The starting design is a 118-residue nanobody set against a HigB family toxin, from a type II toxin-antitoxin system of a Verrucomicrobiota bacterium.

Target sequence: MRIIKEKFLRDSAEQYPKAAKYLAAWVKTVRSAAWRNLTEVRAAYPSADMVQAASKKPVIVFNVCGNTYRLIVAMHFNRQTAYTLRFLTHAEYTKDTWKDEL

Starting nanobody: QVQLVETGGGLVQAGGSLRLSCATSGFTLSNSDDGWYRQAPGKERELVASIYDGVPPLYADSVKGRFTISRDNAKNTISLEMNSLKPDDTAVYYCNIIDIGNGLTDNWGQGTQVTVSS

A model of the two together, with the target as the first chain:
Amino acid sequence: MRIIKEKFLRDSAEQYPKAAKYLAAWVKTVRSAAWRNLTEVRAAYPSADMVQAASKKPVIVFNVCGNTYRLIVAMHFNRQTAYTLRFLTHAEYTKDTWKDEL
Amino acid sequence: QVQLVETGGGLVQAGGSLRLSCATSGFTLSNSDDGWYRQAPGKERELVASIYDGVPPLYADSVKGRFTISRDNAKNTISLEMNSLKPDDTAVYYCNIIDIGNGLTDNWGQGTQVTVSS
């Protein structure tokens, strides 16, 4: 799949070095994947969860370093494209304010 | 208000060429994932090509090597150059923009008919 705003993940890895190894592996996995639905995403990432933003658009939430961080991604399977939207600490994620921005 | 207008469709013989153009207004292309879709009678709408600045264009396997997507940010124009056209390329072609800076909002044109005769 194409990854849009991949630089955002490199910047996130610089800000949060603990996530760097996970984010590098995530990029490699997604680039080589041809996922058609959430079921296929969950085959690779069992804890991935679909959440609806305030816009009613679905996003997929990945747990990073256990529950330390969350990676928020919109996946358009019909475009074979992943849009990297947010990288959040657990505290930022649980505030839910990011849903209002999406 | 974002508006998309497709032009350049028409009737062409197999092996011929067309260039589709999508004029955009009310939007700056620099932060968008832009594409061309097509829908043939009785089929689902399918991705033909997409373009995002700094990323290699994506093409459907059926059009690779024959079609070229391009974007001119200064002219707010997205283009699809179609070469070596086949009857199976007959469809309505739609321009699409995903506005990444505005909640991934989808914007669609009205479509332009492409008909390839044998």

Numbering runs sequentially along each chain, with no antibody scheme. Every structure and binding outcome here is computed, not measured in the lab.

The binder's Asp33, in CDR1, forms salt bridges with target Arg2 and Arg79 and hydrogen bonds to target Tyr83. Binder Tyr37, Leu47, Asn96 and Ile98 also gather around Arg79. In CDR2, Ser50 and Leu58 meet target Arg2, while Tyr52 rests on target Ile4. In CDR3, Ile100 and Leu104 lie against Tyr83, and the backbone at 103 and 104 hydrogen bonds to target Lys57.

Against the target, the D33F/I98K/L104K design is predicted to perform far worse than the start, and has no reliable pose. It removes the acid that pairs with target Arg2 and Arg79, and puts lysines where hydrophobic side chains met Arg79 and Tyr83. Charge repulsion is plausible, though no single change can be blamed.

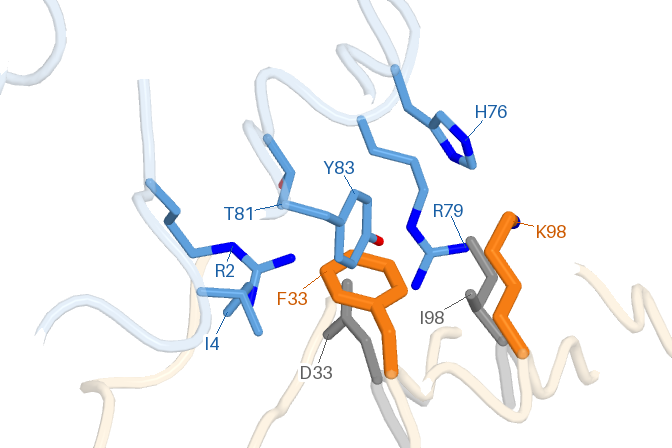
D33F and I98K laid onto the earlier pose near target Arg2, Arg79 and Tyr83, with old side chains gray, new ones orange and target residues blue. The close-ups each come from a single predicted structure, whose polar contacts are dashed; the description keeps to bonds found in a majority of the models.

The L58N/G103R design is set against the start, and its predicted binding is superior. In CDR2, Asn58 keeps leucine's contact with target Arg2 and adds a hydrogen bond to the Arg79 backbone. Arg103 trades glycine's backbone bond to target Lys57 for contacts with target Ser55, Glu101 and Leu102 and a hydrogen bond to the target's Asp100 backbone. Both changes carry forward in the best design so far.

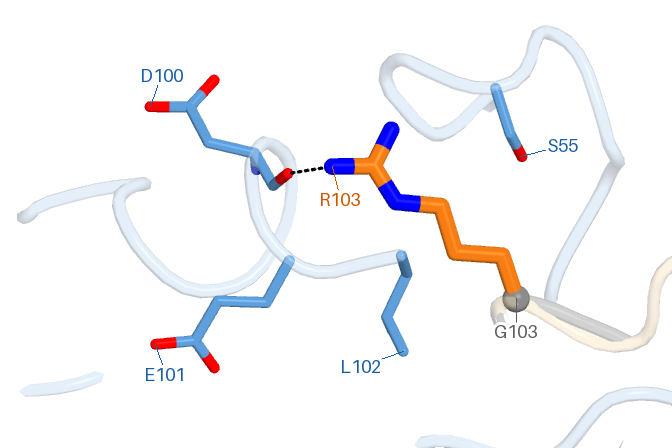
G103R beside target Ser55, Asp100, Glu101 and Leu102.

Once N58S/R103S/L104V is made, the binder is expected to grip more loosely than the best design so far. Ser58 only grazes target Arg2 and loses the bond to Arg79, while Ser103 keeps just target Leu102. Val104 picks up target Lys57 and Ala74, but that apparently cannot offset the shorter reach of the serines.

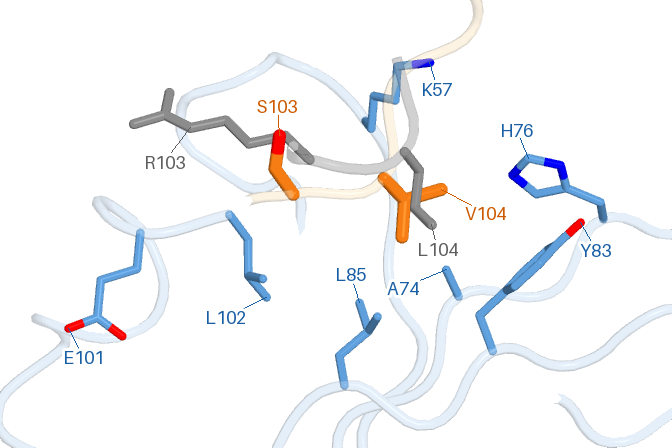
L104V and R103S among target Lys57, Tyr83, Leu85 and Leu102.

R103F alone is one to drop, with weaker predicted binding. The ring still rests on target Leu102, but the contacts with Ser55 and Glu101 and the bond to the Asp100 backbone go. Bulk is evidently no substitute for arginine's long, hydrogen-donating side chain.

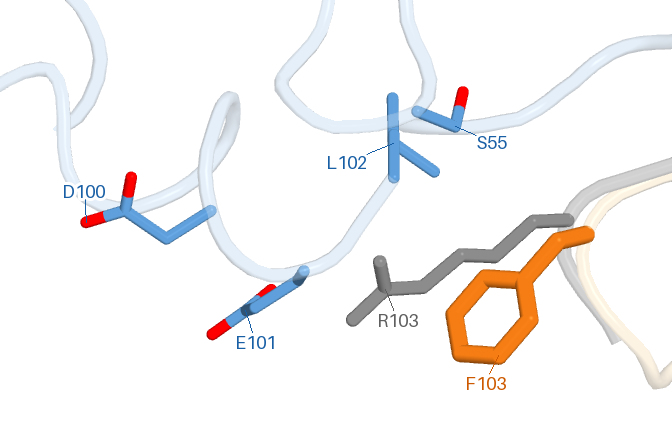
R103F near target Ser55, Asp100, Glu101 and Leu102.

P56V/I98V/I100E is predicted to perform far worse than the best design so far, leaving no trustworthy pose. Pro56 hardly met the target, though it may shape CDR2. Both isoleucines lay against target Tyr83, so shortening one and charging the other may spoil that hydrophobic cover.

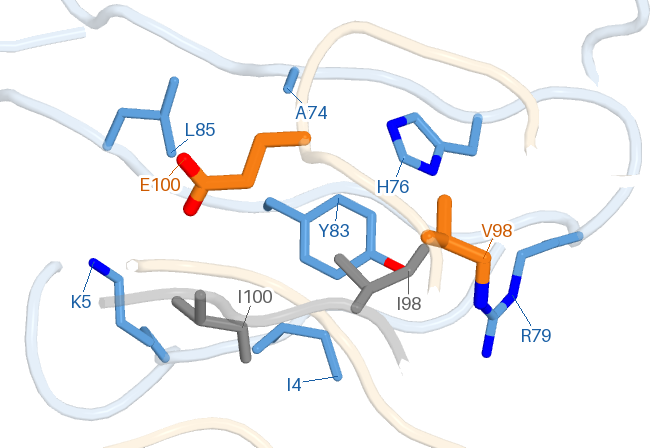
I98V and I100E near target Lys5, Arg79 and Tyr83.

With T105S, modelled binding is indistinguishable from the best design so far, and the change is not kept. Threonine and serine both just brush target Lys57, so the missing methyl group probably had little to do.

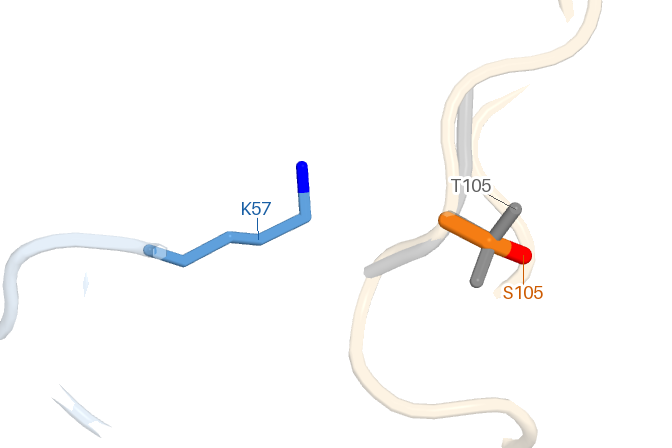
T105S next to target Lys57.

Make S50G/N58Y/I100M, and the predicted grip loosens. Gly50 cannot supply serine's hydrogen bond to target Arg2, and Tyr58 touches Arg2 without bonding to the Arg79 backbone. Binder Asp33 also loses its backbone bond to Arg79. Met100 adds target Ile4, seemingly too little to repay those polar losses.

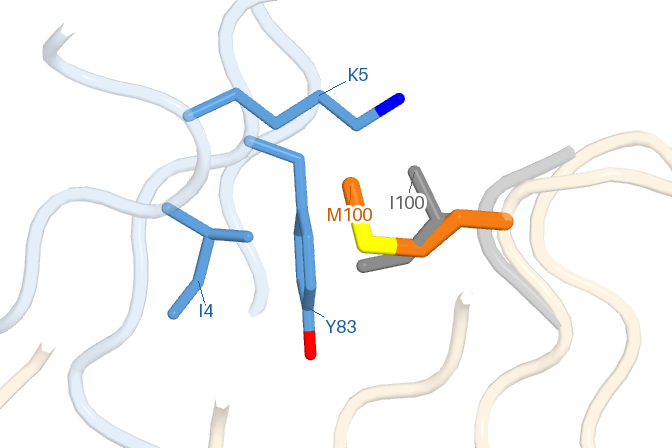
I100M against target Ile4, Lys5 and Tyr83.

D33N is set aside, as it is computed to bind less well. Asparagine is nearly the same shape and still hydrogen bonds to target Arg2 and Tyr83, but both salt bridges disappear, and binder Tyr37 lets go of Arg79. Despite new contacts elsewhere, this single change suggests that the negative charge itself matters.

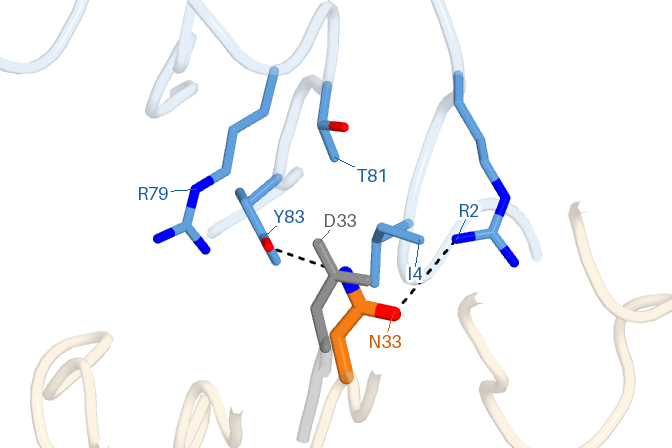
D33N among target Arg2, Arg79 and Tyr83.

The D33Q/Y52G/R103G design fares far worse in prediction than the best design so far, with no dependable placement on the target. It neutralizes the central acid, removes the ring that rested on target Ile4, and deletes the side chain reaching target Asp100 through Leu102. Those losses may well compound.

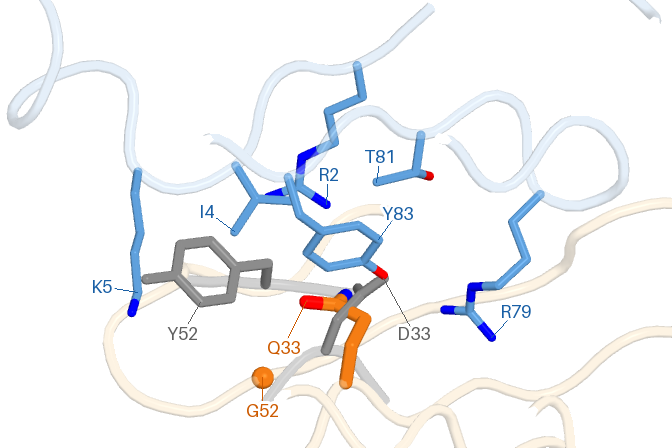
D33Q and Y52G near target Arg2, Ile4, Arg79 and Tyr83.

For I100F/L104H, predicted binding is inferior to the best design so far. Phe100 stays on target Tyr83 and swaps Lys5 for Ile4. His104 makes a backbone bond to target Lys57 but gives up leucine's contacts with Tyr83 and Leu85, a patch that probably suits an aliphatic side chain better.

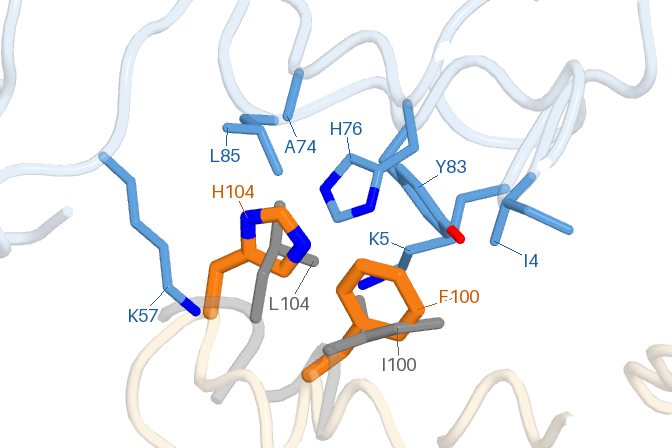
L104H and I100F near target Ile4, Lys57, Tyr83 and Leu85.

With N31D in place, the binder is expected to hold the target more tightly. Asn31 in CDR1 only skimmed target Lys5, whereas the similarly sized aspartate forms a salt bridge with it. That likely explains the gain, even though binder Tyr37 loses some contact with target Arg79. N31D joins the best design so far.

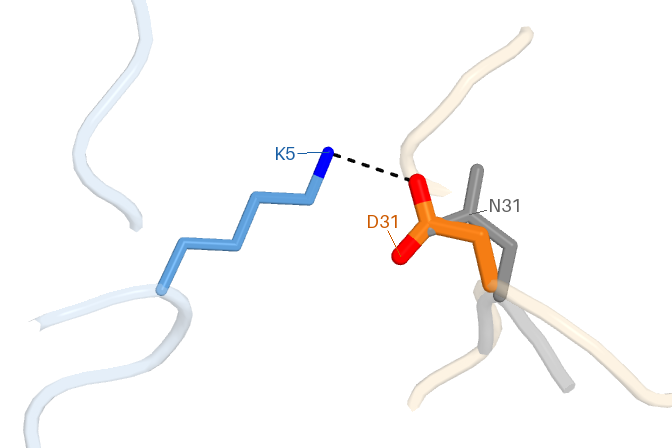
N31D beside target Lys5.

S50Q/P56W/N58Q is discarded, with much weaker predicted binding and no credible pose. All three CDR2 positions sat by target Arg2, with Ser50 hydrogen bonding to it. Enlarging them together may crowd that arginine or distort the loop.

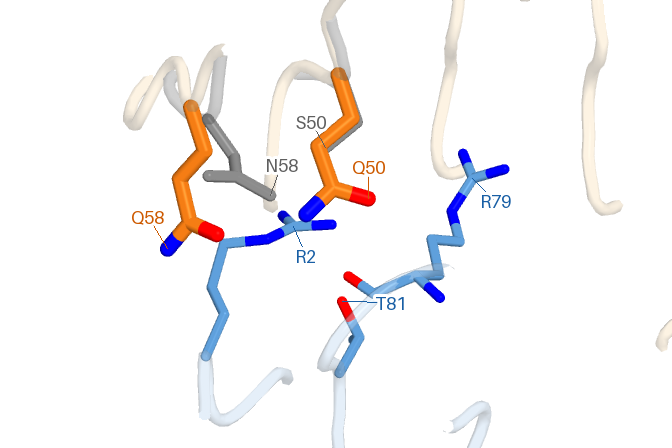
S50Q and N58Q laid onto the earlier pose near target Arg2, Arg79 and Thr81.

G35S/N58L/I98V is predicted to underperform the best design so far. Ser35, like glycine, scarcely reaches target Arg79, Leu58 only grazes Arg2 and Arg79, and Val98 shifts from Arg79 to Tyr83. Binder Asp106 gains a salt bridge with Arg79, but Asp33's backbone bond to it and Ser50's bond to Arg2 go, suggesting an unsettled core.

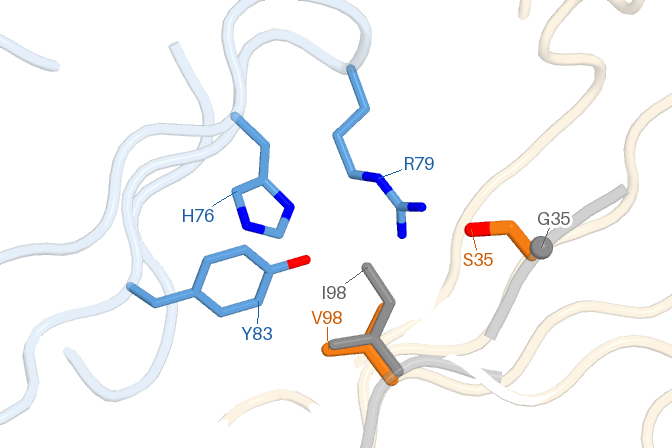
I98V and G35S near target His76, Arg79 and Tyr83.

Set against the best design so far, D31N/R103G shows inferior modelled binding. These reversions remove the salt bridge to target Lys5 and the contacts with target Ser55, Asp100 and Leu102. Gly103 regains its backbone bond to target Lys57 and Asn58 its bond to Arg79, which appears to be a poor exchange.

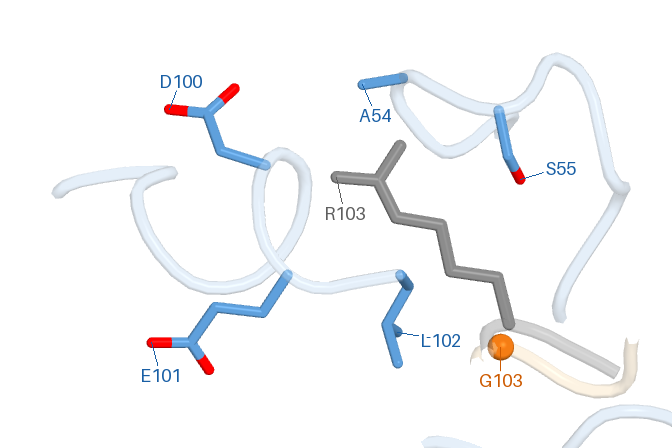
R103G near target Ser55, Asp100 and Leu102.

After D34Y/L104M, the expected grip is far looser, and the pose is too uncertain to read. Asp34 in CDR1 had only a glancing contact with target Arg79, while Leu104 nestled against target Lys57, Tyr83 and Leu85. The old contacts do not explain so large a loss.

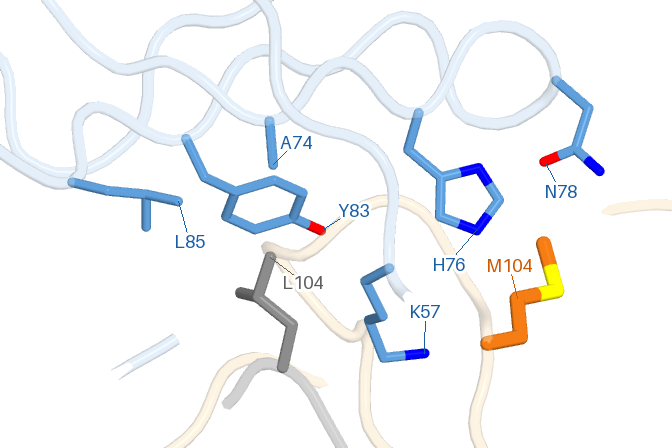
L104M laid onto the earlier pose near target Lys57, Tyr83 and Leu85.

D31W/V55Q/I100M is another to drop, predicted to bind far worse and lacking a convincing pose. Trp31 cannot form the salt bridge with target Lys5. Binder Val55 lightly met target Arg2 and Ile4, and Ile100 lay on Lys5 and Tyr83, so larger replacements may also crowd this edge.

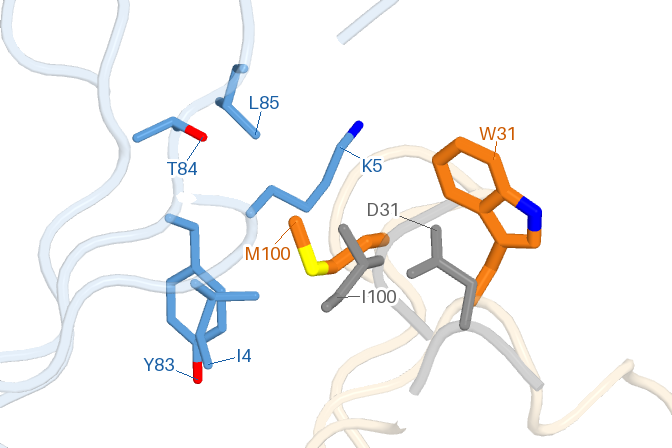
I100M and D31W near target Ile4, Lys5 and Tyr83.

The L29F/I100V/D106E design is predicted to outperform the best design so far, and all three changes carry forward. Position 29 in CDR1 has no lasting target contact either way, and Val100 keeps isoleucine's contacts with target Lys5 and Tyr83. In CDR3, Glu106 trades aspartate's salt bridge with target Lys57 for a hydrogen bond to target His76. These contacts don't clearly explain the gain, and no change can take sole credit.

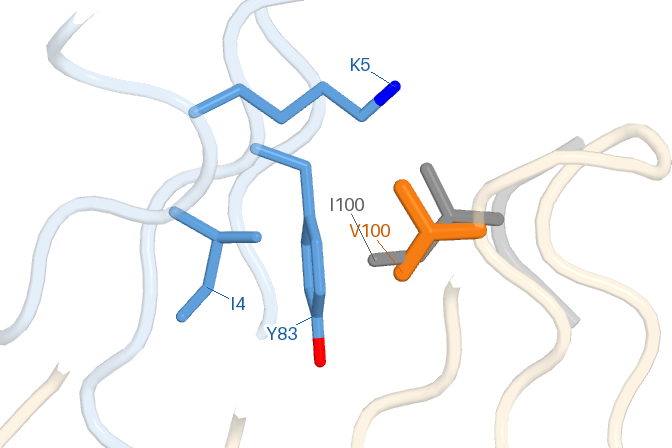
I100V against target Ile4, Lys5 and Tyr83.

When N96E/R103L is compared with the best design so far, its computed binding is far inferior. Glu96 turns a hydrogen bond with target Arg79 into a salt bridge, while Leu103 keeps target Leu102 but loses the bonds to the Asp100 and Glu101 backbone. Losing arginine probably hurts, and a second acid near binder Asp33 may too. A new salt bridge is no guarantee.

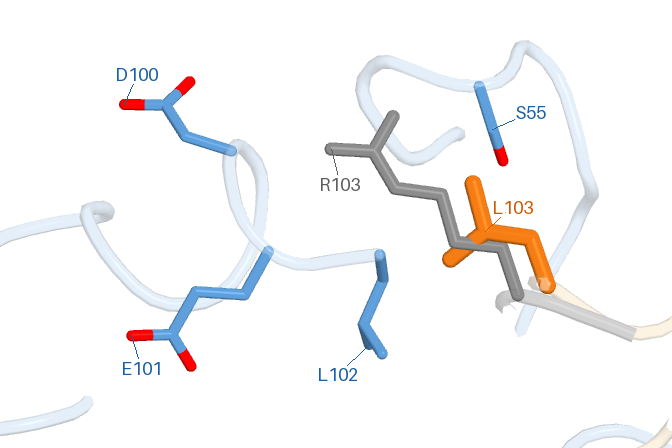
R103L near target Asp100, Glu101 and Leu102.

Once R103Y is made, the binder is predicted to grip less tightly, so arginine stays. Tyrosine touches target Glu101 and Leu102, and its backbone bonds to Lys57, but it replaces neither of arginine's backbone-directed hydrogen bonds. Binder Glu106 also loses target His76. As with phenylalanine, a ring seems a poor match for this site.

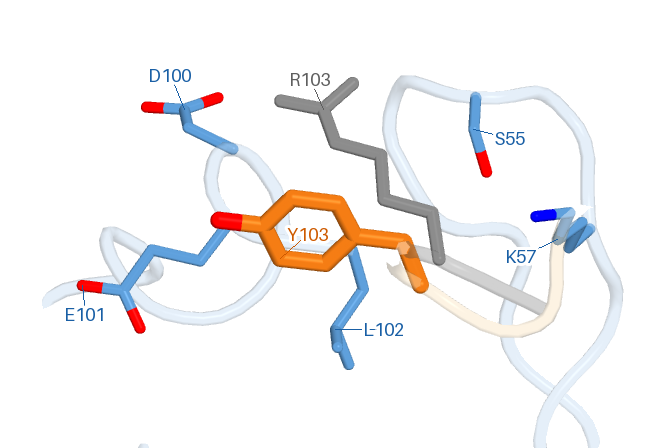
R103Y near target Lys57, Asp100, Glu101 and Leu102.

The best design overall is L29F/N31D/L58N/I100V/G103R/D106E. It is predicted to bind far better than the start, with moderate confidence in the modelled interface.

Final sequence: QVQLVETGGGLVQAGGSLRLSCATSGFTFSDSDDGWYRQAPGKERELVASIYDGVPPNYADSVKGRFTISRDNAKNTISLEMNSLKPDDTAVYYCNIIDVGNRLTENWGQGTQVTVSS

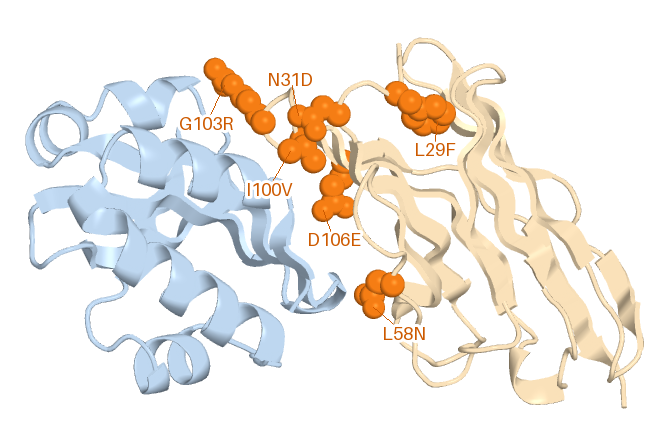
The final complex, with the target pale blue, the binder pale orange and side chains that differ from the start as orange spheres.

For this target, the predictions favor acids placed precisely against its basic residues: binder Asp33 between target Arg2 and Arg79, and Asp31 facing Lys5. They also favor Arg103, which donates hydrogen bonds to the target backbone at Asp100 and Glu101. Single changes support all three choices.

The remaining preferences rest on combined changes and are less certain. Small polar side chains at binder 50, 58 and 96 suit the surroundings of the target's arginines, and Tyr52 covers target Ile4. Aliphatic residues at binder 98, 100 and 104 suit target Tyr83, while Glu106 can reach His76. Position 105 accepts threonine or serine.

The predictions argue against neutralizing Asp33, putting a ring at 103, introducing charge into the hydrophobic cover over target Tyr83, or enlarging several CDR2 residues beside target Arg2 at once.